# Fitting an antibody to a TRAM domain-containing protein

The surface this antibody covers is mostly loop, bordered by strands and a little helix, and it mixes charged and polar side chains with a few hydrophobic ones. It belongs to a TRAM domain-containing protein from Natrialbaceae.

Target sequence: MTELTIPRDAGTEEASALVKEHVAVGDKVEIREADRTGGDDVAMTGEVTGIEPGYLELDGQSPKNGSPRYDEIRTVTRVDAETGGH

Starting antibody Fv: VH: QVQLVQSGAEVRKPGASVTVSCKTSGYNSDKHAIVWVRQAPGQGLEWMGVISPSGTLRYFAQKFKGRVTLTRDTSTSTVFMELSSLRSDDTAIYYCARMPNEPEDYANEDLGPFWGQGTLVTVSS VL: DIVMTQSPLSLPVTPGEAASISCRSSQSLLDKKGYNYLDWYLQKPGQSPQLLIYLASNRYTGVPHRFSGSGSGTEFTLKISRVEAEDVGVYYCMQDYFRYTFGQGTKVEIK

Computed backbone of the complex, before any changes:
Amino acid sequence: MTELTIPRDAGTEEASALVKEHVAVGDKVEIREADRTGGDDVAMTGEVTGIEPGYLELDGQSPKNGSPRYDEIRTVTRVDAETGGH
Amino acid sequence: QVQLVQSGAEVRKPGASVTVSCKTSGYNSDKHAIVWVRQAPGQGLEWMGVISPSGTLRYFAQKFKGRVTLTRDTSTSTVFMELSSLRSDDTAIYYCARMPNEPEDYANEDLGPFWGQGTLVTVSS
Amino acid sequence: DIVMTQSPLSLPVTPGEAASISCRSSQSLLDKKGYNYLDWYLQKPGQSPQLLIYLASNRYTGVPHRFSGSGSGTEFTLKISRVEAEDVGVYYCMQDYFRYTFGQGTKVEIK
């Protein structure tokens, strides 16, 4: 499992480039939001179904329905061969 | 054919919690995201949050983070919205809706949008 | 959050007159494919919202041709060419470029 942390001051284009180098379509990922102010934010999980110019498509959903835009991502963690094993 | 049927009206005291259910039926009813919108008396529509078909992707308006929980039971095609720490200004009609996912979906009437009938939640001291 | 601002908030009209409602977003709603993620809804008294116009300019199925939408980016307009009594209600613009945000609503009344 590999975690990418987006720099707090990254713009959308820099965040997009980092995510595009970190994940591929078919990867299962865990996402945590930028600018969280609570300790225990629930991470989101999903399968990457698209790597769009402005957002990371998870589970076939558009941004209105759950998929994160790059500028709202703090971390992306790939969940490798272990994802089905827990 | 697609229907969203919500649970009945609720009355609660401040500080309590309430759960509103939204049962979907019809074409691929469990394969779509569900959006929650509320409307206080005499006020406009206010988006609360969205839950994906699998239930693992959930987003909430900033105003409701920490107080709203969305869950999904795919075996009954039902989504649950729980609002906690109720205040009198949470009195509103709460709607669930099934929204088109992609621009191309609007051309297919089976993909929505579809709205539930609304559920009145009254919070009184 | 994307803020949606409608004007006017109240619009009394005479039957047969044209009506125009504007909506401004705090961010562009236009994507790379050329879609503007702006919908128009009507909420008639006592009813759930119903879709009129999707993606800025497309009439939804069953919507009368007197309704039209235009605009791009941050500024959008809904026009009703000849207002009828059944058009009474509150009109909302809604963006779904990122999550969902409604405008404040424009109450259209016949007088």

All structures and binding effects here are computed rather than measured, so they may be mistaken. Numbering runs sequentially along each chain and follows no antibody scheme. Each variant is compared with its parent, the best design so far, and its replacements are carried forward only if it ranks better.

## Heavy p.Asn101Gln and p.Gly112Ser

Q: What happens when CDR-H3 takes heavy p.Asn101Gln and p.Gly112Ser?

A: The variant ranks worse. Heavy Asn101 rests against target Gln61 and hydrogen-bonds to target Gly60, Ser62 and Asn65. Glutamine keeps only the Asn65 bond, perhaps because its extra carbon misplaces the amide. Heavy position 112 has no stable contact either way, but could affect loop shape.

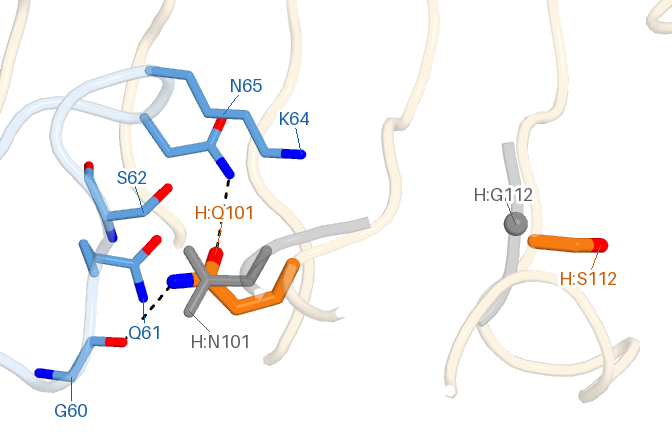
Heavy p.Asn101Gln and p.Gly112Ser, with old side chains gray, new ones orange, and target residues, including Ser62 and Asn65, blue. Throughout, dashed lines are the polar contacts of just the one model drawn; some don't hold up in repeat predictions, and the text doesn't count them.

## Heavy p.Pro53Ala and p.Asn101Ser

Q: How do smaller residues fare, with heavy p.Pro53Ala in CDR-H2 and p.Asn101Ser in CDR-H3?

A: The modelled interface deteriorates. Alanine loses proline's contact with target Gln61, while serine gives up asparagine's hydrogen bonds and only grazes target Lys64 and Asn65. Either loss of reach could be responsible.

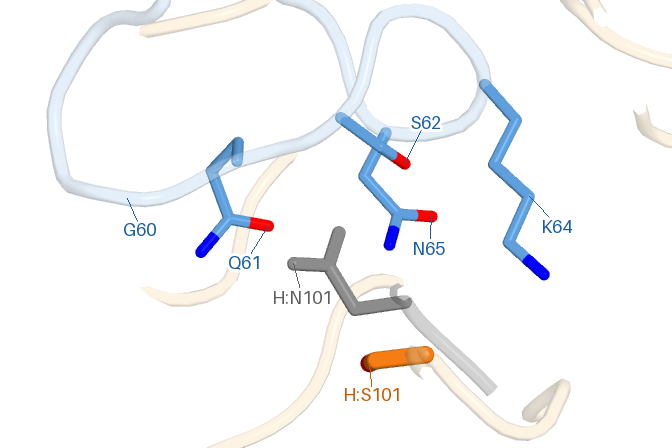
Heavy p.Asn101Ser beside target Ser62, Lys64 and Asn65.

## Heavy p.Leu57Arg and light p.Tyr100Glu

Q: What comes of adding charges through heavy p.Leu57Arg in CDR-H2 and light p.Tyr100Glu in CDR-L3?

A: The pair is predicted to diminish binding greatly. In the parent, heavy Leu57 nestles among target Leu58, Gln61 and Gly66, and light Tyr100 meets target Lys64 and Asn65. Burying charges there may be costly, but the variant cannot be placed reliably.

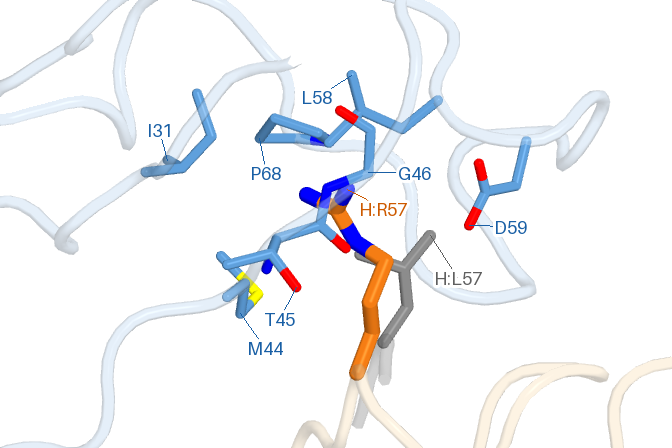
Heavy p.Leu57Arg overlaid on the parent's pose, near target Met44, Leu58 and Asp59.

## Heavy p.Thr56Leu and p.Asn101Thr

Q: Where do heavy p.Thr56Leu in CDR-H2 and p.Asn101Thr in CDR-H3 leave the design?

A: It ranks worse, and its position on the target is uncertain. Leucine lacks the hydroxyl that heavy Thr56 offers the backbone of target Thr45, and branched threonine probably cannot reproduce the hydrogen bonds of heavy Asn101.

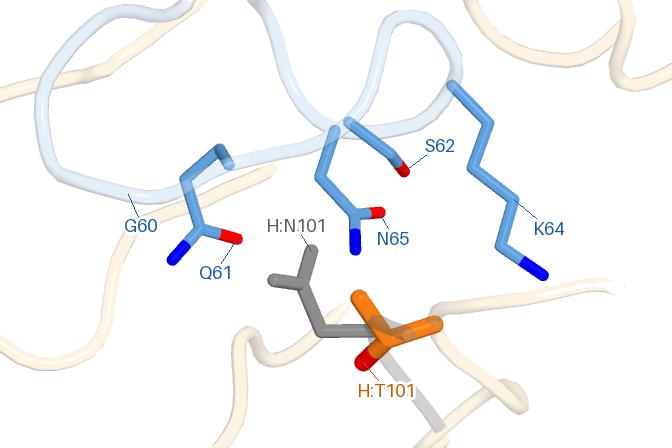
Heavy p.Asn101Thr with target Gly60, Ser62 and Asn65.

## Heavy p.Val50Arg and p.Leu57Asn

Q: How does CDR-H2 respond to heavy p.Val50Arg and p.Leu57Asn?

A: The modelled interface deteriorates sharply, leaving no dependable arrangement. Heavy Val50 lies against target Asn65 in the parent, where arginine may be too bulky. Asparagine is about the size of heavy Leu57 but offers target Leu58 far less hydrophobic surface.

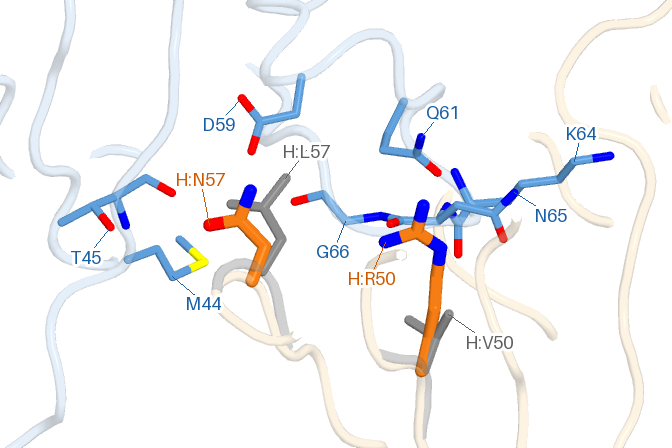
Heavy p.Val50Arg and p.Leu57Asn overlaid on the parent's pose, with target Gln61, Asn65 and Gly66.

## Heavy p.Ser54Lys and p.Arg58Thr

Q: What if heavy p.Ser54Lys and p.Arg58Thr move a positive charge along CDR-H2?

A: This variant ranks better and becomes the parent. Heavy Ser54 only brushes target Asp59, whereas lysine lies against it and forms a salt bridge. Heavy position 58 stays marginal, near target Met44. The bridge is the likely benefit, though neither replacement is tested alone.

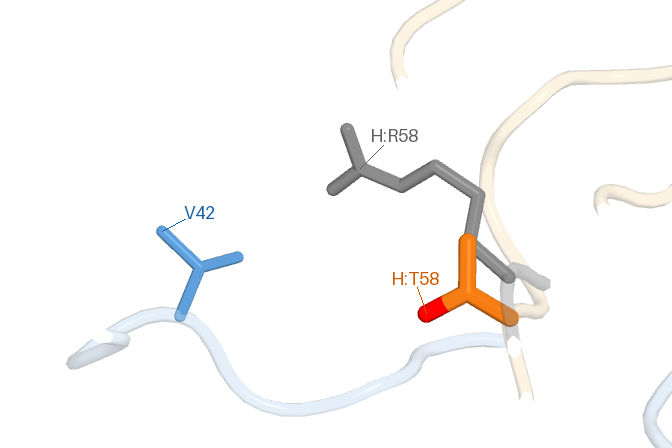
Heavy p.Arg58Thr near target Val42.

## Heavy p.Leu57Tyr

Q: What does an aromatic ring do in CDR-H2, through heavy p.Leu57Tyr?

A: It is predicted to diminish binding. Tyrosine touches target Met44 and Gly66 but loses leucine's contacts with target Leu58 and Gln61. Neighbouring heavy Thr56 also loses its bond to target Thr45, suggesting that the ring disturbs the local fit.

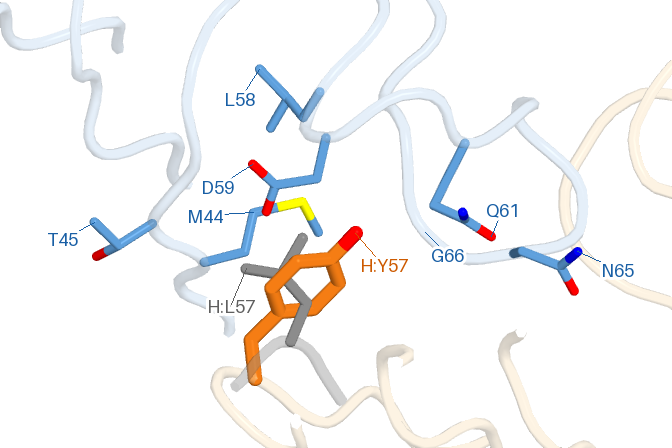
Heavy p.Leu57Tyr with target Met44, Leu58 and Gly66, the parent overlaid on the variant's pose.

## Heavy p.Lys54Tyr and light p.Asp96Ser

Q: What follows when heavy p.Lys54Tyr in CDR-H2 and light p.Asp96Ser in CDR-L3 remove charges?

A: The design ranks worse. Tyrosine forfeits the salt bridge to target Asp59, and serine still touches target Lys64 but cannot pair with its charge. Complementary charge seems to matter at one or both sites.

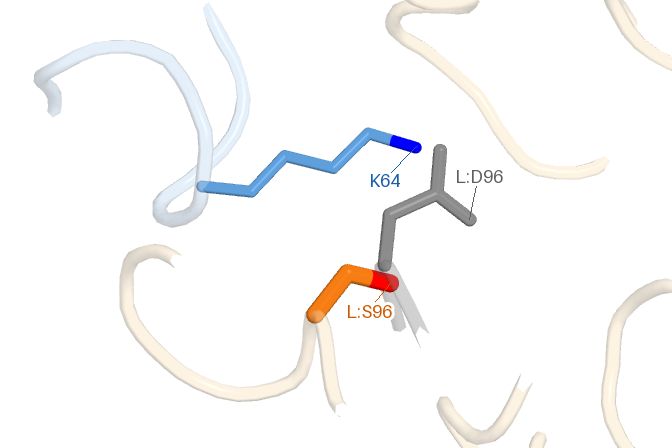
Light p.Asp96Ser beside target Lys64.

## Heavy p.Ser52Asn

Q: What is the effect of heavy p.Ser52Asn in CDR-H2?

A: The variant ranks far worse and has no trustworthy placement. Heavy Ser52 only skims target Gln61 and Asn65, so its contacts do not explain the drop. It may occupy a tight space or support the loop's shape.

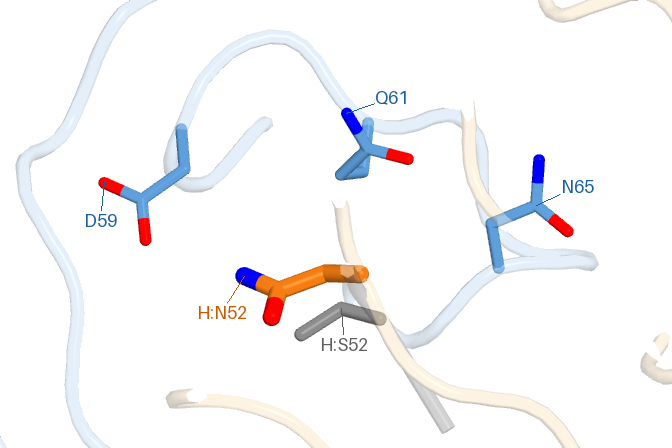
Heavy p.Ser52Asn among target Asp59, Gln61 and Asn65.

## Light p.Arg99Met

Q: How does light p.Arg99Met, long but uncharged, perform in CDR-L3?

A: The modelled interface deteriorates and the antibody shifts. Arginine forms a salt bridge with target Glu72 and hydrogen-bonds to the backbone of target Pro63 and Ser67. Methionine lacks the charged, hydrogen-donating tip for these tasks and settles against target Gly66.

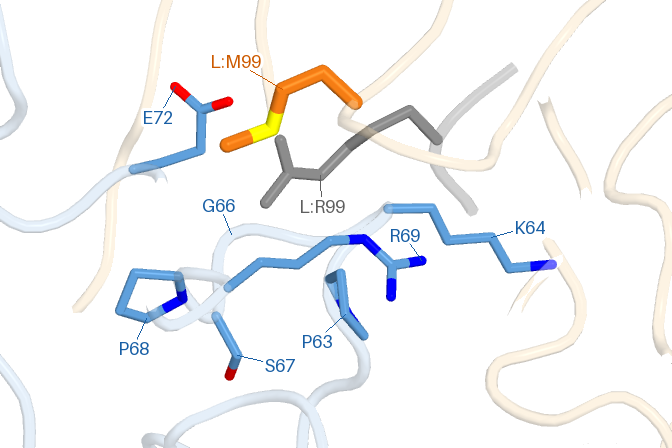
Light p.Arg99Met with target Pro63, Gly66, Ser67 and Glu72.

## Heavy p.Pro100Asp and light p.Asp96Trp

Q: What results from heavy p.Pro100Asp in CDR-H3 with light p.Asp96Trp in CDR-L3?

A: Together they are predicted to diminish binding, and the antibody moves. The backbone bond from heavy Pro100 to target Lys64 disappears. Light Trp96 touches that lysine without a salt bridge, and the new heavy aspartate barely reaches it, so an acid apparently needs precise placement.

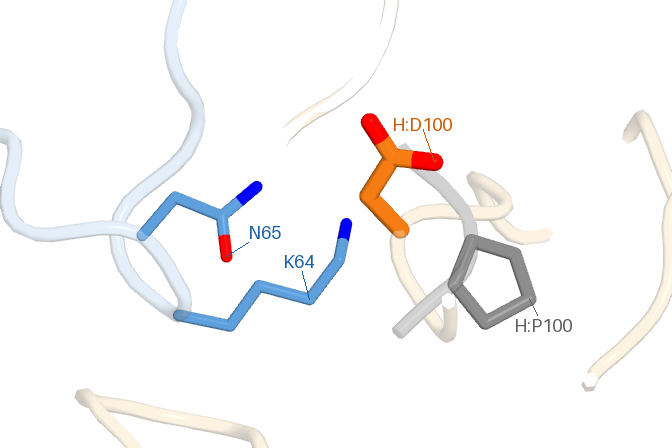
Heavy p.Pro100Asp near target Lys64 and Asn65.

## Light p.Phe98Asp and p.Tyr100Trp

Q: What happens when light p.Phe98Asp and p.Tyr100Trp alter the aromatics of CDR-L3?

A: The modelled interface improves, making this the parent. Light Phe98 leans on target Pro63 and Arg69, whereas aspartate forms a salt bridge with that arginine. Tryptophan loses tyrosine's contacts with target Lys64 and Asn65. The bridge plausibly helps, but the two effects cannot be separated.

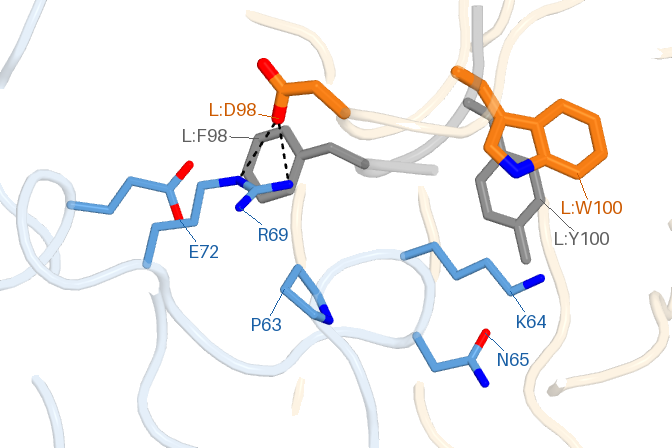
Light p.Phe98Asp and p.Tyr100Trp with target Lys64, Asn65 and Arg69.

## Light p.Tyr37Gln

Q: What does light p.Tyr37Gln do in CDR-L1?

A: It is predicted to boost binding and is carried forward. Neither side chain holds a lasting contact with the target, but light Asp96 gains a backbone hydrogen bond to target Lys64. The effect may be indirect, through the way CDR-L3 settles.

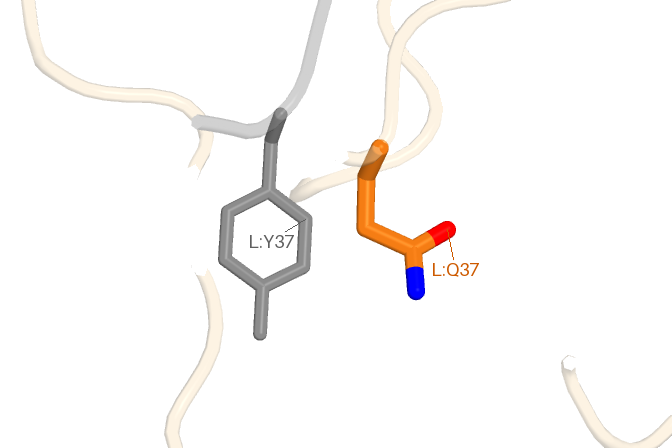
Light p.Tyr37Gln, with no target residue close enough to draw.

## Heavy p.Ser52Tyr and p.Thr56Ile

Q: How do larger side chains fare in CDR-H2, with heavy p.Ser52Tyr and p.Thr56Ile?

A: The variant ranks far worse and cannot be positioned with confidence. Heavy Ser52 lightly touches target Gln61 and Asn65, and tyrosine, like asparagine earlier, may need more room than the site allows. Heavy Thr56 bonds to the backbone of target Thr45 through both its own backbone and its hydroxyl, a group that isoleucine lacks.

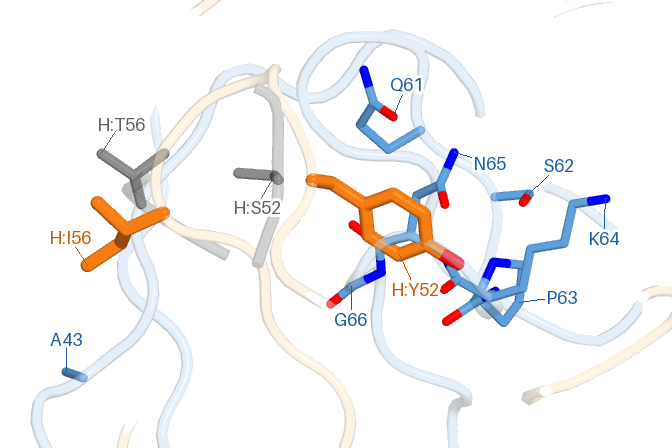
Heavy p.Ser52Tyr and p.Thr56Ile overlaid on the parent's pose, with target Ala43, Gln61 and Asn65.

## Heavy p.Glu104Asp

Q: How does shortening an acid in CDR-H3, with heavy p.Glu104Asp, turn out?

A: The variant ranks about the same, so the parent stays. The charge is conserved, and neither residue engages the target steadily. A salt bridge appears between heavy framework Lys65 and target Glu33, without evident benefit.

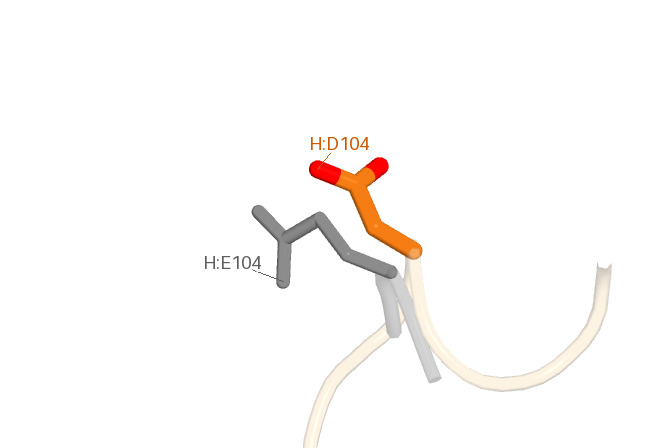
Heavy p.Glu104Asp, with no target residue near enough to show.

## Heavy p.Leu57His

Q: What does heavy p.Leu57His bring to CDR-H2?

A: The modelled interface deteriorates greatly, and the antibody shifts. Leucine fits against target Met44, Leu58, Gln61 and Gly66. Histidine keeps the Met44 and Gly66 contacts and adds a hydrogen bond to the Gly66 backbone, but loses the other two. Heavy Lys54 also parts from target Asp59, and heavy Thr56 loses its backbone pairing with target Thr45, so the polar ring appears to unseat its neighbours.

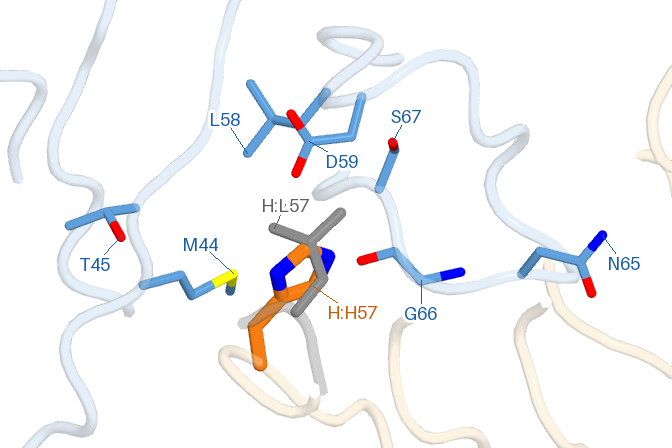
Heavy p.Leu57His with target Met44, Leu58, Asp59 and Gly66.

## Heavy p.Val50Ser and light p.Arg99Val

Q: What comes of heavy p.Val50Ser in CDR-H2 with light p.Arg99Val in CDR-L3?

A: The pair is predicted to diminish binding sharply, and no reliable complex emerges. Serine offers less nonpolar surface where heavy Val50 meets target Lys64 and Asn65. Valine cannot supply the salt bridge from light Arg99 to target Glu72, or its hydrogen bonds to target Pro63 and Ser67. Both replacements may contribute.

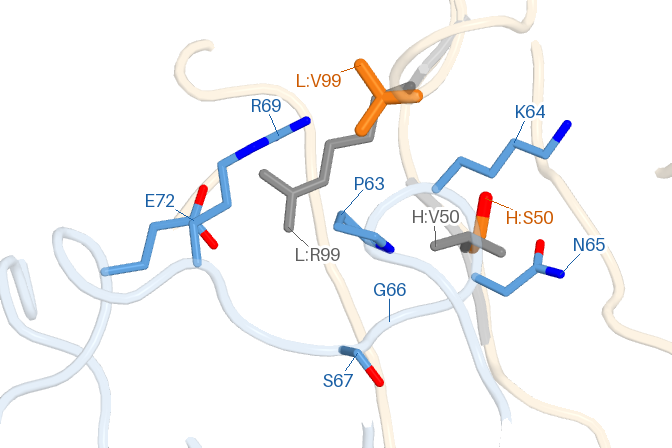
Heavy p.Val50Ser and light p.Arg99Val overlaid on the parent's pose, with target Pro63, Lys64, Asn65 and Glu72.

## Heavy p.Thr56Ser and p.Tyr59Thr

Q: What if CDR-H2 carries its hydroxyls on smaller side chains, through heavy p.Thr56Ser and p.Tyr59Thr?

A: This variant ranks worse. Serine keeps the side-chain bond to target Thr45, but the backbone pairing goes. Heavy Tyr59 touches and hydrogen-bonds to target Glu72, whereas the shorter threonine rests on target Gly66. A hydroxyl alone seems insufficient at one or both positions.

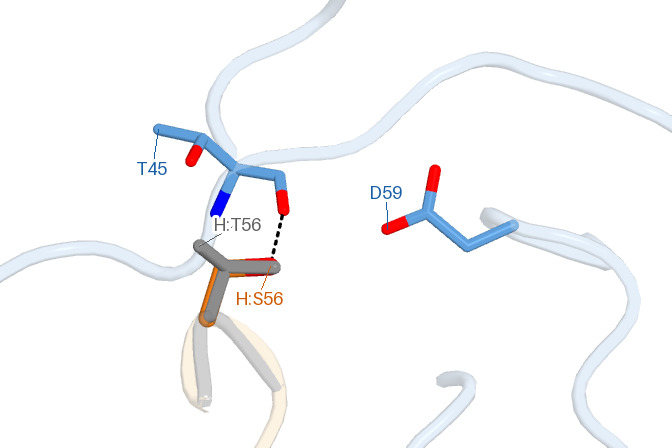
Heavy p.Thr56Ser with target Thr45 and Asp59.

## The final design

The best design carries heavy p.Ser54Lys and p.Arg58Thr with light p.Tyr37Gln, p.Phe98Asp and p.Tyr100Trp. It ranks far better than the starting antibody, and its interface is predicted with confidence.

Final antibody Fv: VH: QVQLVQSGAEVRKPGASVTVSCKTSGYNSDKHAIVWVRQAPGQGLEWMGVISPKGTLTYFAQKFKGRVTLTRDTSTSTVFMELSSLRSDDTAIYYCARMPNEPEDYANEDLGPFWGQGTLVTVSS VL: DIVMTQSPLSLPVTPGEAASISCRSSQSLLDKKGYNQLDWYLQKPGQSPQLLIYLASNRYTGVPHRFSGSGSGTEFTLKISRVEAEDVGVYYCMQDYDRWTFGQGTKVEIK

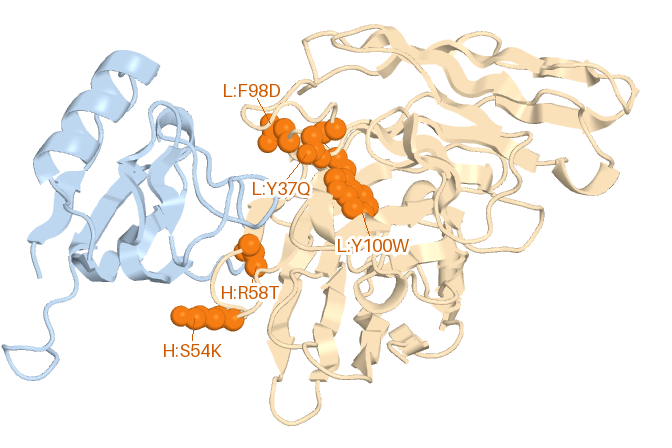
The whole final complex, with the target pale blue, the antibody pale orange, and side chains that differ from the start as orange spheres.

## What this target wants from a binder

The predictions favor an interface carried by CDR-H2 and CDR-L3, with four matched charges: heavy Lys54 with target Asp59, light Asp96 with target Lys64, light Asp98 with target Arg69, and light Arg99 with target Glu72. That light-chain arginine also hydrogen-bonds to the target loop's backbone.

In the heavy chain they favor aliphatic side chains at Val50 and Leu57, a small residue at Ser52, Thr56 paired with target Thr45, and Tyr59 long enough to reach target Glu72. Heavy Asn101 is not among the main final contacts, yet every variant replacing it ranks worse. Many of these preferences rest on paired replacements and remain inferences. Light Gln37, tested alone, is favored without steady target contact.

The predictions disfavor enlarging heavy Ser52, putting aromatic, polar or charged side chains at heavy position 57, and removing the matched charges.